Recognition of a DUF6669 family protein by a minibinder

The covered surface of the target, a DUF6669 family protein from Eubacteriales, had two parts: a helical, largely hydrophobic patch edged with charges, and a neighbouring face of strands and loops. A 65-residue minibinder spanned both, using two helices and two strands. All structures and outcomes came from computational prediction, and none was measured.

Target sequence: MIVKELYKTSGQLSAGYQGHIAYSFFLPKSVEALDISFEFDKREPLKNLEELKKQGMRAVLCNMPDLEMDESMEQRFLKMPKSEINVSVFHNGACLGSAHRNLLLKEIHISPEGSSEGFLLWRLQGGNLRIVLHVLNVLNDDTNYSLTVKGEGHDL

Starting binder: MDELDEALYQIKNIAFELNIARKKKEPEFEAVFNTMDGEVIVFTSMEEAIKEMDRLLEEYKKAKQ

Predicted structure:
């Protein structure tokens, strides 16, 4: 089994950014398993900005306008402010799963014999790979990320 | 993270996805979540995502009792 880097990219995000960032590329048929590494810095708020602390609660109220938010619920939302970037993986249009754990480093393995938590067992056989960064909230300016995709196979 | 926090955490993340979709004015809504049972859920409708927020709110209320 040979390991080869298929794709690598990085970027920088500003506080308050929200959006989807997608990376797509063709996957050789010789790739039998994927190893995806996503990492970002500055998950914890470096500045105690009241506006950023309320982003989650405000988003919920915007989408659930009749919600009666009691003090206990409010306090739980106010102590959740962390930058959140989730990673989902698609192959030929099929969703293979998502890494939702709020970690600075996400390591994802996908194969027909074993896959990381949150991902299906999957036989790749070439085609299009699409990786989506779901940038849900960013609390800090100059938040850096990197994405590395490696393939495993016998004929790489 | 306790059961109450877990429900609110997921509600928050769905709310963020809904807001992203509305502000982009894009034709597609796509949000991907993993259930506590390990299933992968892809929402392609804002209505279904809001329904999941309502379901999670009921789970929060049950756990709080």
């Amino acid at each position: 089994m040979i390991v080869k880097e298929l794709y690598k990219t990085s970027g920088q995000l500003s506080a308050g950014y929200q959006g989807h960032i997608a990376y797509s590329f063709f996957l050789p048929k010789s790739v039998e398993a994927l190893d995806i590494s996503f990492e970002f810095d500055k998950r914890e708020p470096l500045k105690n900005l009241e506006e950023l602390k309320k982003q989650g609660m405000r988003a919920v109220l915007c989408n659930m306008p009749d919600l009666e938010m009691d003090e206990s619920m409010e306090q739980r939302f106010l102590k959740m402010p962390k930058s959140e970037i989730n990673v989902s993986v698609f192959h030929n249009g099929a969703c293979l799963g998502s890494a939702h754990r709020n970690l600075l480093l996400k390591e994802i393995h996908i194969s027909p014999e074993g896959s990381s938590e949150g991902f299906l067992l999957w036989r790749l056989q070439g085609g299009n790979l699409r990786i989506v960064l779901h940038v849900l909230n960013v609390l800090n300016d100059d938040t850096n990320y990197s994405l590395t995709v490696k393939g495993e196979g016998h004929d790489l | 993270m306790d059961e109450l926090d877990e429900a609110l955490y997921q509600i928050k993340n769905i709310a963020f996805e809904l807001n992203i979709a509305r502000k982009k004015k894009e034709p597609e809504f796509e949000a991907v979540f993993n259930t506590m049972d390990g299933e992968v859920i892809v929402f392609t409708s804002m209505e279904e995502a809001i329904k999941e927020m309502d379901r999670l709110l009921e789970e929060y209320k049950k756990a709080k009792q």

Each step modified the running best, initially the starting binder, and was compared with it. Substituted residues belong to the binder, and the partners they touched belong to the target.

1. Asp2Tyr, Tyr9Val, Lys24Leu and Leu57Phe came first. Asp2 had formed a salt bridge with Arg76, Tyr9 had hydrogen-bonded to Glu84 and the His100 backbone, Lys24 had grazed Gly19 and His20, and Leu57 had rested on Met64 and Leu67. The variant ranked worse. Phe57 additionally reached Val60 and Met73, but this probably could not offset the lost salt bridge and hydrogen bonds.

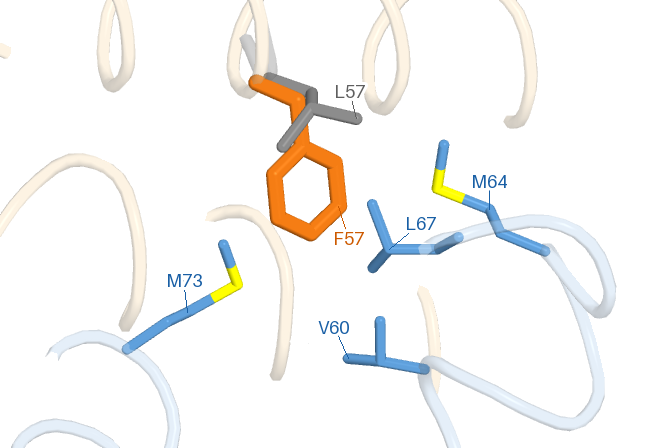
Leu57Phe beside target Val60, Met64, Leu67 and Met73, with old side chains gray, new ones orange and target residues blue. Each close-up shows one of several predicted models, with close polar atoms joined by dashes; some don't hold up in repeat predictions, and the text doesn't count them.

2. Leu4Met and Ala15Gly altered the first helix, where Leu4 had touched Arg76 and Ala15 had sat against Ala59 and Val60, its backbone bonded to Asn63. A large predicted loss followed, with no reliable binding pose. Glycine removes a packing methyl group and destabilizes helices, making it the likelier cause.

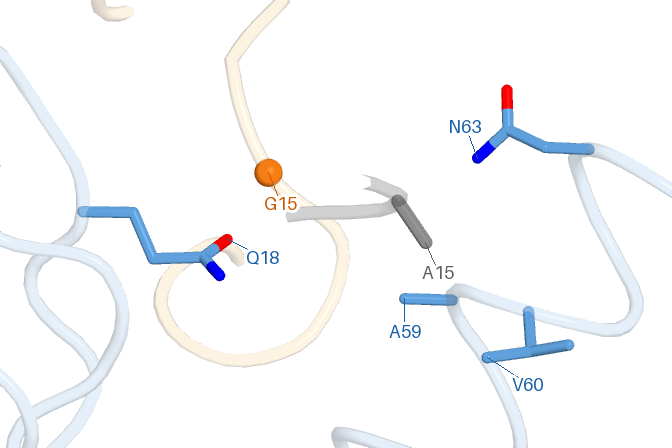
Ala15Gly, overlaid on the earlier pose, near target Ala59, Val60 and Asn63.

3. Asp5Trp and Glu17Leu replaced two acids. Asp5 had paired with Arg76 and touched Met80; Glu17 had hydrogen-bonded to His20 and His134 beside Leu136. Predicted affinity was essentially unchanged. Trp5 kept Met80 and Leu17 kept Leu136, so nonpolar packing may have compensated for the missing polar bonds.

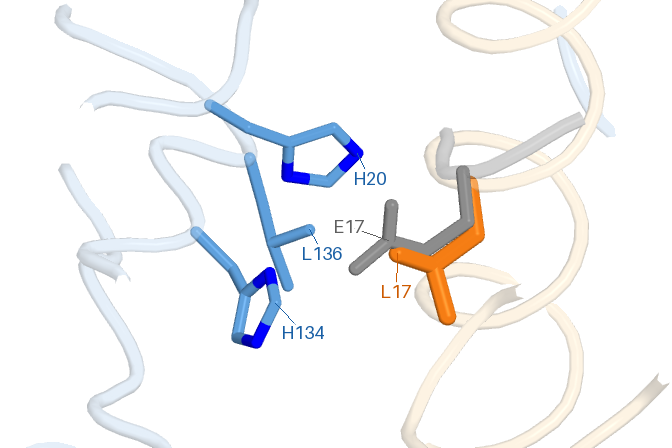
Glu17Leu with target His20, His134 and Leu136.

4. Phe16Met, Lys23Glu, Val40His and Leu57Pro were combined. Phe16 had nestled among Gln55, Gly56, Ala59, Leu136 and Asn137; Lys23 had brushed Gln18, Val40 had covered Gly97, and Leu57 had met Met64 and Leu67. The calculation strongly disfavored the variant and could not place it confidently. Losing the aromatic ring and putting proline in a helix were both plausible causes.

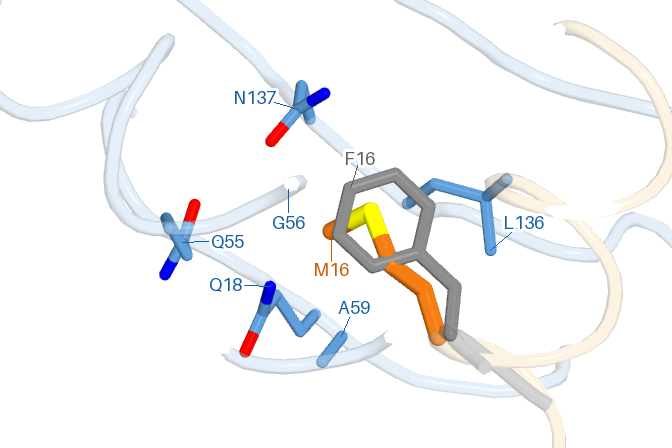
Phe16Met among target Gln55, Gly56, Ala59, Leu136 and Asn137.

5. Glu30Met, Phe33Gln, Met53Ala and Leu57Phe affected a loop, a strand and the second helix. Glu30 had engaged Phe90 and Arg130, Phe33 had touched His100, Met53 had contacted Asn63 and Met64, and Leu57 had adjoined Met64 and Leu67. Predicted affinity was far lower, and the pose uncertain. Reduced hydrophobic bulk at binder positions 33 and 53 may have undermined packing.

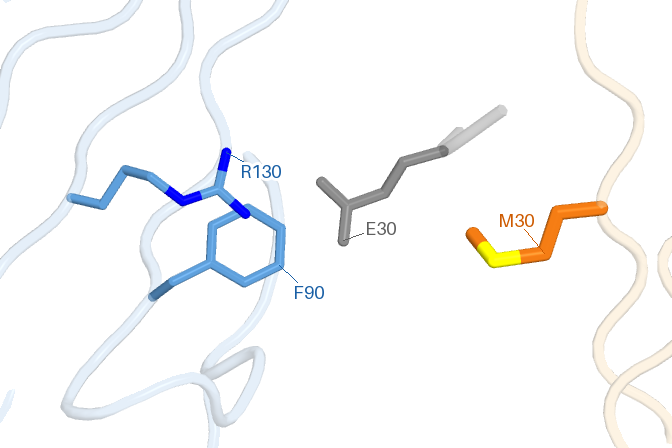
Glu30Met, overlaid on the earlier pose, near target Phe90 and Arg130.

6. Leu8Phe, Glu17Trp, Val32Ile and Lys64Asn followed. Leu8 had packed against Met73, Arg76 and Phe77; Glu17 had bonded to His20 and His134; Val32 had touched Ser88, Cys95, Ser98 and His100; Lys64 had paired with Asp70. The set was predicted to weaken binding. Both aromatics kept their predecessors' neighbours, but Ile32 touched only Phe90 and Asn64 lost its partner. Poorer strand seating and lost polar bonds were likely contributors.

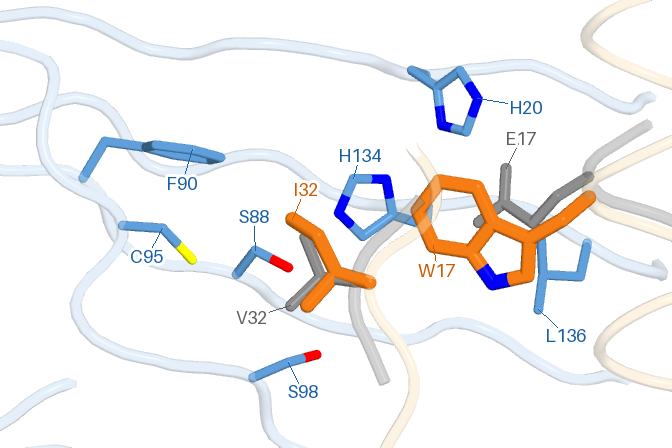
Val32Ile and Glu17Trp with target His20, Ser88, Phe90, Cys95 and His134.

7. Ala7Leu, Asn19Asp, Pro27Lys and Phe33Tyr were introduced. Ala7 and Pro27 had lacked stable partners, Asn19 had hydrogen-bonded to Asn63, and Phe33 had touched His100. The ranking scarcely moved. Asp19 preserved the bond, as a similarly shaped acceptor could, while Tyr33, like Leu7 and Lys27, made no lasting contact.

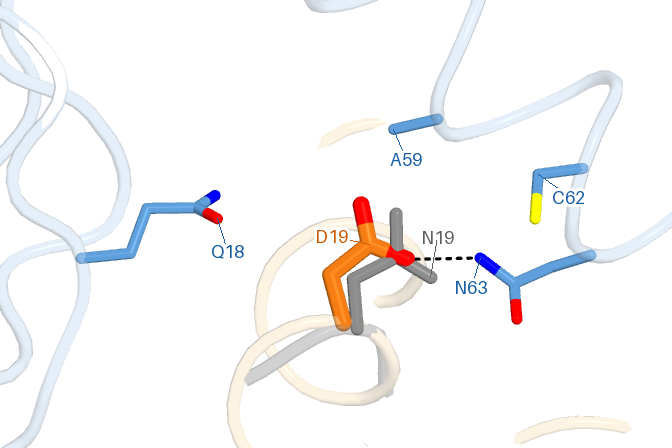
Asn19Asp near target Ala59, Cys62 and Asn63.

8. Ala15Gly was paired with Asn34Gln. Ala15 had faced Ala59 and Val60, while Asn34, in the first strand, had bonded to the Ser98 backbone and touched Gly118. This variant ranked far worse and had no dependable pose. Sharing glycine with step 2, it added to the suspicion on that residue.

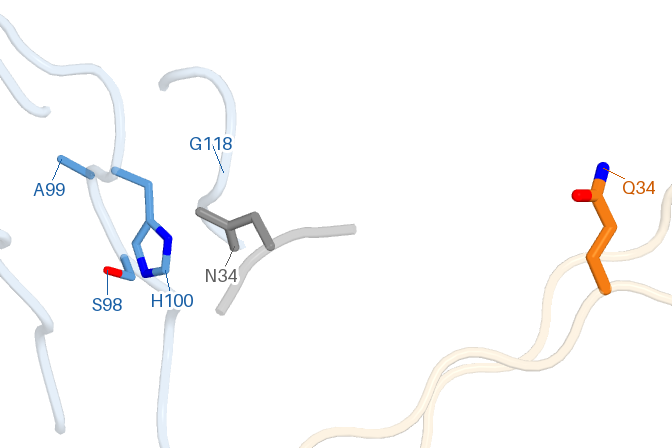
Asn34Gln, overlaid on the earlier pose, near target Ser98, His100 and Gly118.

9. Ile11Met, Phe16Tyr, Lys24Arg and Phe33Ile came together. Ile11 had touched Val60, Phe16 had lain between Gly56 and Leu136, Lys24 had skimmed Gly19 and His20, and Phe33 had met His100. The predicted loss was large, leaving the placement unresolved. An added hydroxyl may have crowded the Phe16 site, although no substitution was isolated.

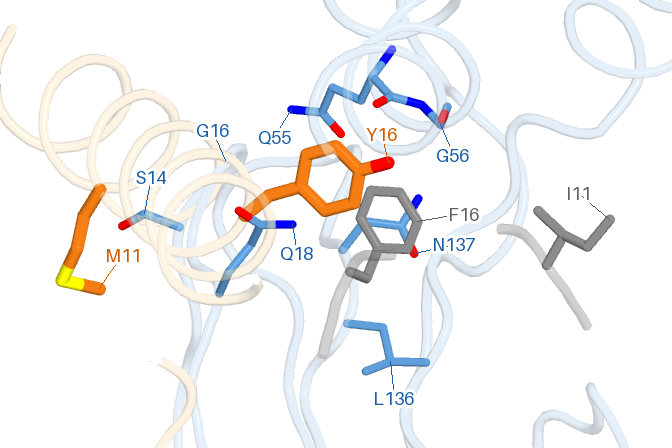
Phe16Tyr and Ile11Met, overlaid on the earlier pose, with target Gln55, Gly56 and Leu136.

10. Leu4Trp, Asp5Gln, Phe16His and Val42Phe were applied. Leu4 and Asp5 had engaged Arg76, Phe16 had bridged Ala59 and Leu136, and Val42 had rested on Cys95. Binding was predicted to weaken greatly, and no convincing pose emerged. Every Phe16 replacement had now accompanied a large loss, suggesting a preference for its nonpolar ring, though always alongside other changes.

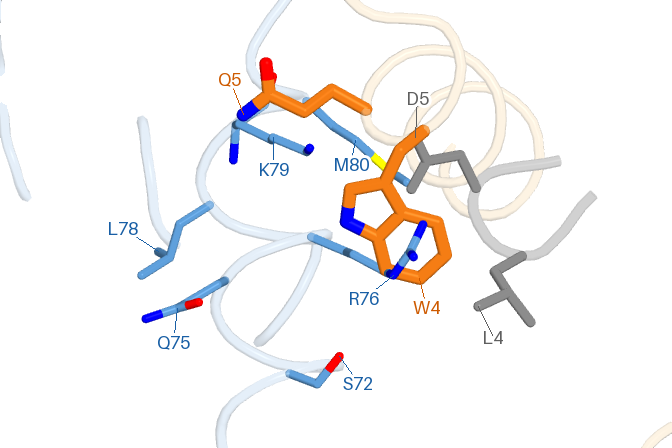
Leu4Trp and Asp5Gln, overlaid on the earlier pose, near target Arg76, Lys79 and Met80.

11. Leu4Met and Asn34Gln revisited the contacts with Arg76 and with Ser98 and Gly118, respectively. The calculation showed no clear preference. Met4 still touched Arg76, and Gln34 switched to His100, bonding through its own backbone. Tolerance of this pair implicated Ala15Gly in steps 2 and 8.

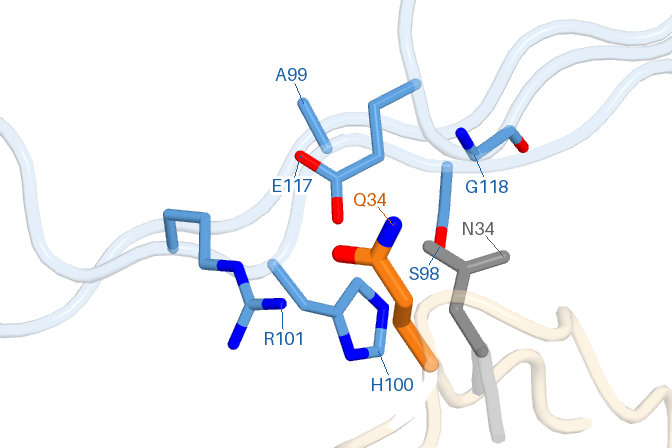
Asn34Gln beside target Ser98, His100 and Gly118.

12. Leu4His, Leu8Ile, Leu18Tyr and Asp54Gly all fell in helices. Leu4 had touched Arg76, Leu8 had packed on Met73, Arg76 and Phe77, Leu18 had met Asn63, and Asp54 had grazed Met64. The design ranked much worse. Ile8 lost Met73 and binder Tyr9 lost its bond to target Glu84, while the other replacements kept their partners. Altered branching and a helix-weakening glycine may have contributed, but the contacts hardly explained so large a loss.

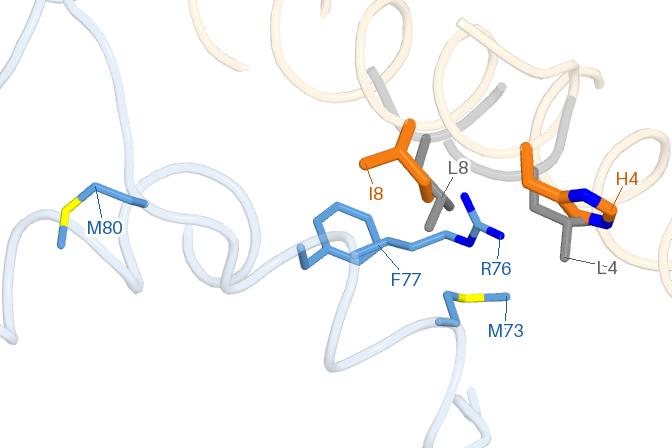
Leu8Ile and Leu4His against target Met73, Arg76, Phe77 and Met80.

13. Leu4Met accompanied three strand substitutions, Val32Pro, Thr35Asp and Val40Leu. Leu4 had touched Arg76, Val32 had sat on Ser88, Cys95 and Ser98 with a backbone bond to His100, Thr35 had lacked a partner, and Val40 had covered Gly97. The result was a predicted gain, and it became the running best. Pro32 added Phe90 and His134, and Leu40 reached Leu120; Met4 kept Arg76 and Asp35 remained unengaged. Fuller nonpolar coverage probably helped, although binder Glu30 lost its salt bridge to target Arg130.

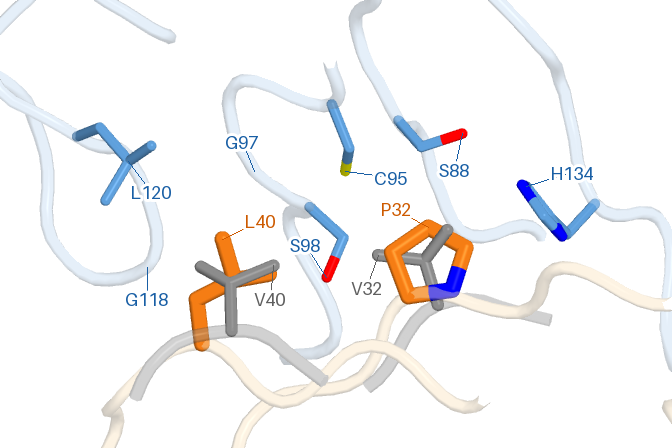
Val32Pro and Val40Leu with target Ser88, Cys95, Gly97, Leu120 and His134.

14. Asp5Gly and Tyr60Leu changed residues that had paired with Arg76 and packed on Met73, respectively. Predicted affinity was lower. Both replacements made only glancing contact. Since tryptophan had been tolerated in step 3, lost bulk or helix stability seemed a likelier explanation at binder position 5 than lost charge alone.

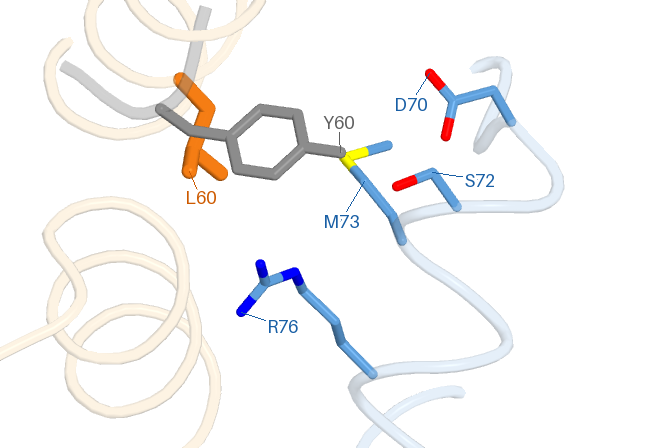
Tyr60Leu near target Asp70, Met73 and Arg76.

15. Leu8Ala, Lys12His, Asn13Phe and Glu17Lys reworked the first helix. Leu8 had met Met73, Arg76 and Phe77; Lys12 had touched Gly56 and Met80 and paired with Glu84; Asn13 had contacted Glu84 and Leu136; Glu17 had bonded to His20 and His134. The variant was heavily disfavored by the calculation, its pose undetermined. Alanine probably underfilled the hydrophobic patch, and lysine may have suited the histidines poorly.

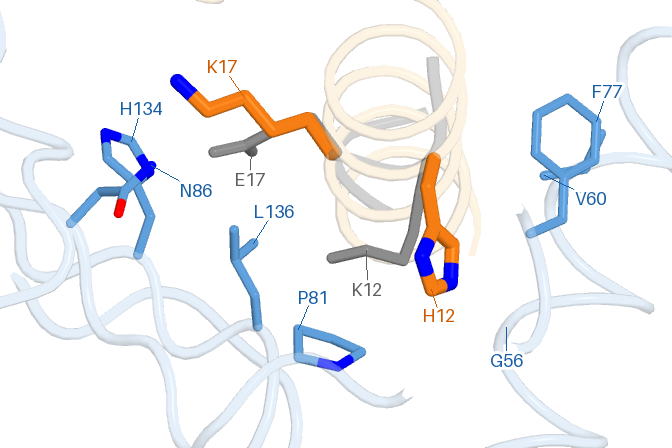
Lys12His and Glu17Lys with target Gly56, Phe77, His134 and Leu136.

16. Ile11Tyr, Val42Thr, Leu57Asp and Lys64Arg altered contacts with Val60, Cys95, the Met64 and Leu67 pair, and Asp70, respectively. Predicted affinity fell steeply, and no trustworthy complex resulted. Arginine conserved the charge, so polar groups entering hydrophobic sites, especially binder Asp57, were the likelier problem.

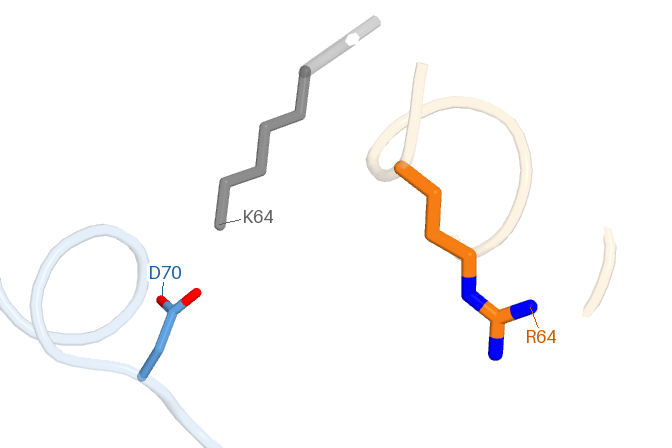
Lys64Arg, overlaid on the earlier pose, near target Asp70.

17. Ala15Met, Asn19Asp, Phe33Tyr and Val42Ala were tested. Ala15 had faced Ala59 and Val60, Asn19 had bonded to Asn63, Phe33 had touched His100, and Val42 had met Cys95. A large predicted loss resulted. Met15 additionally reached Asn63, but binder Ile11, Lys12 and Phe16 lost target Val60, Gly56 and Gln55, respectively, as though the helix had been wedged away. Ala42 also lost Cys95. Asp19 and Tyr33 kept their partners and had been tolerated in step 7.

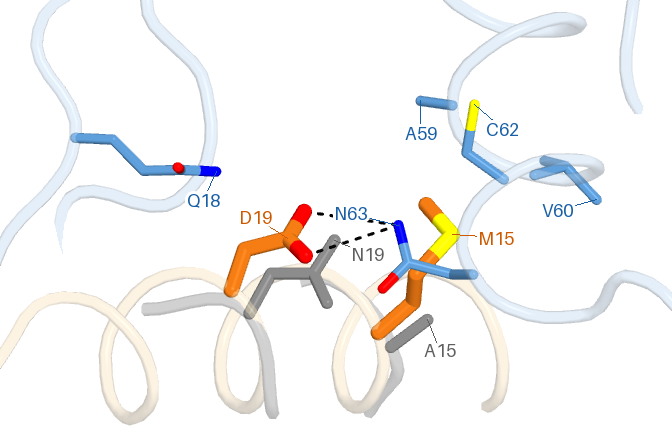
Ala15Met and Asn19Asp beside target Ala59, Val60 and Asn63.

18. Ile11Met and Lys12Ser changed adjacent helix residues. Ile11 had touched Val60, and Lys12 had contacted Gly56 and Met80 and formed a salt bridge with Glu84. The pair was predicted to strengthen binding and was carried forward. Met11 reached Met64 as well as Val60, Ser12 kept only Gly56, and binder Tyr9 gained a hydrogen bond to target Arg43. Longer nonpolar reach beside a smaller neighbour may have seated the helix better, though neither substitution was tested alone.

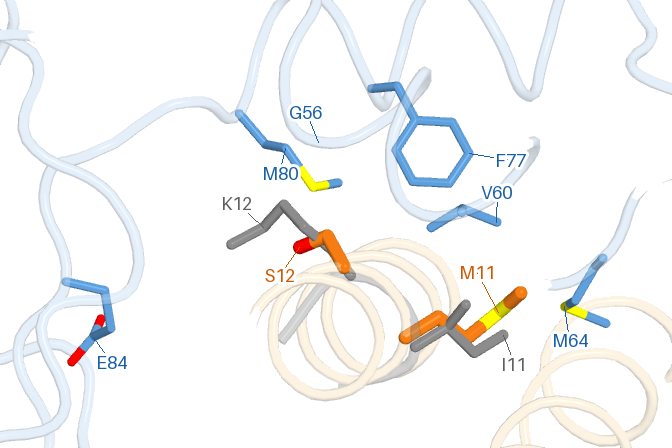
Lys12Ser and Ile11Met with target Gly56, Val60, Met64, Met80 and Glu84.

The best design overall came from step 18. It carried Leu4Met, Ile11Met, Lys12Ser, Val32Pro, Thr35Asp and Val40Leu, ranked better than the start and had a confidently predicted interface.

Final binder: MDEMDEALYQMSNIAFELNIARKKKEPEFEAPFNDMDGELIVFTSMEEAIKEMDRLLEEYKKAKQ

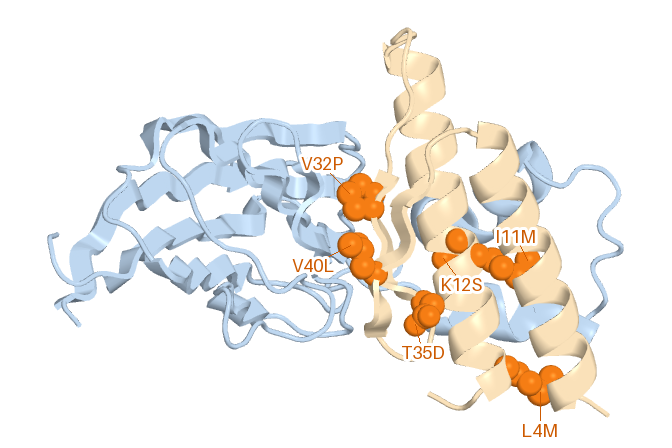
The final complex, with the target pale blue, the binder pale orange and side chains differing from the start as orange spheres.

The predictions favored close nonpolar packing on both parts of the target, although most positions were judged only in combination. On the helical patch, this meant binder Leu8 against target Met73 and Phe77, Met11 against Val60 and Met64, and Phe16 between Gly56 and Leu136, supported by binder Met53, Leu57 and Tyr60. Binder position 15 appeared to need alanine, and position 12 accommodated a small serine. On the strand face, the calculation favored binder Pro32 over target Phe90 and Cys95 together with Leu40 reaching Leu120, with binder Val42 retained.

Among polar contacts, the favored design kept binder Asp2 and Asp5 at target Arg76, Tyr9 at Glu84, Glu17 at His20 and His134, Asn19 at Asn63, and Lys64 at Asp70, while the salt bridges to target Glu84 and Arg130 appeared dispensable. The predictions argued against glycine or proline within the binder's helices, extra bulk at position 15, replacement of Phe16, and small or charged side chains facing the target's hydrophobic patch.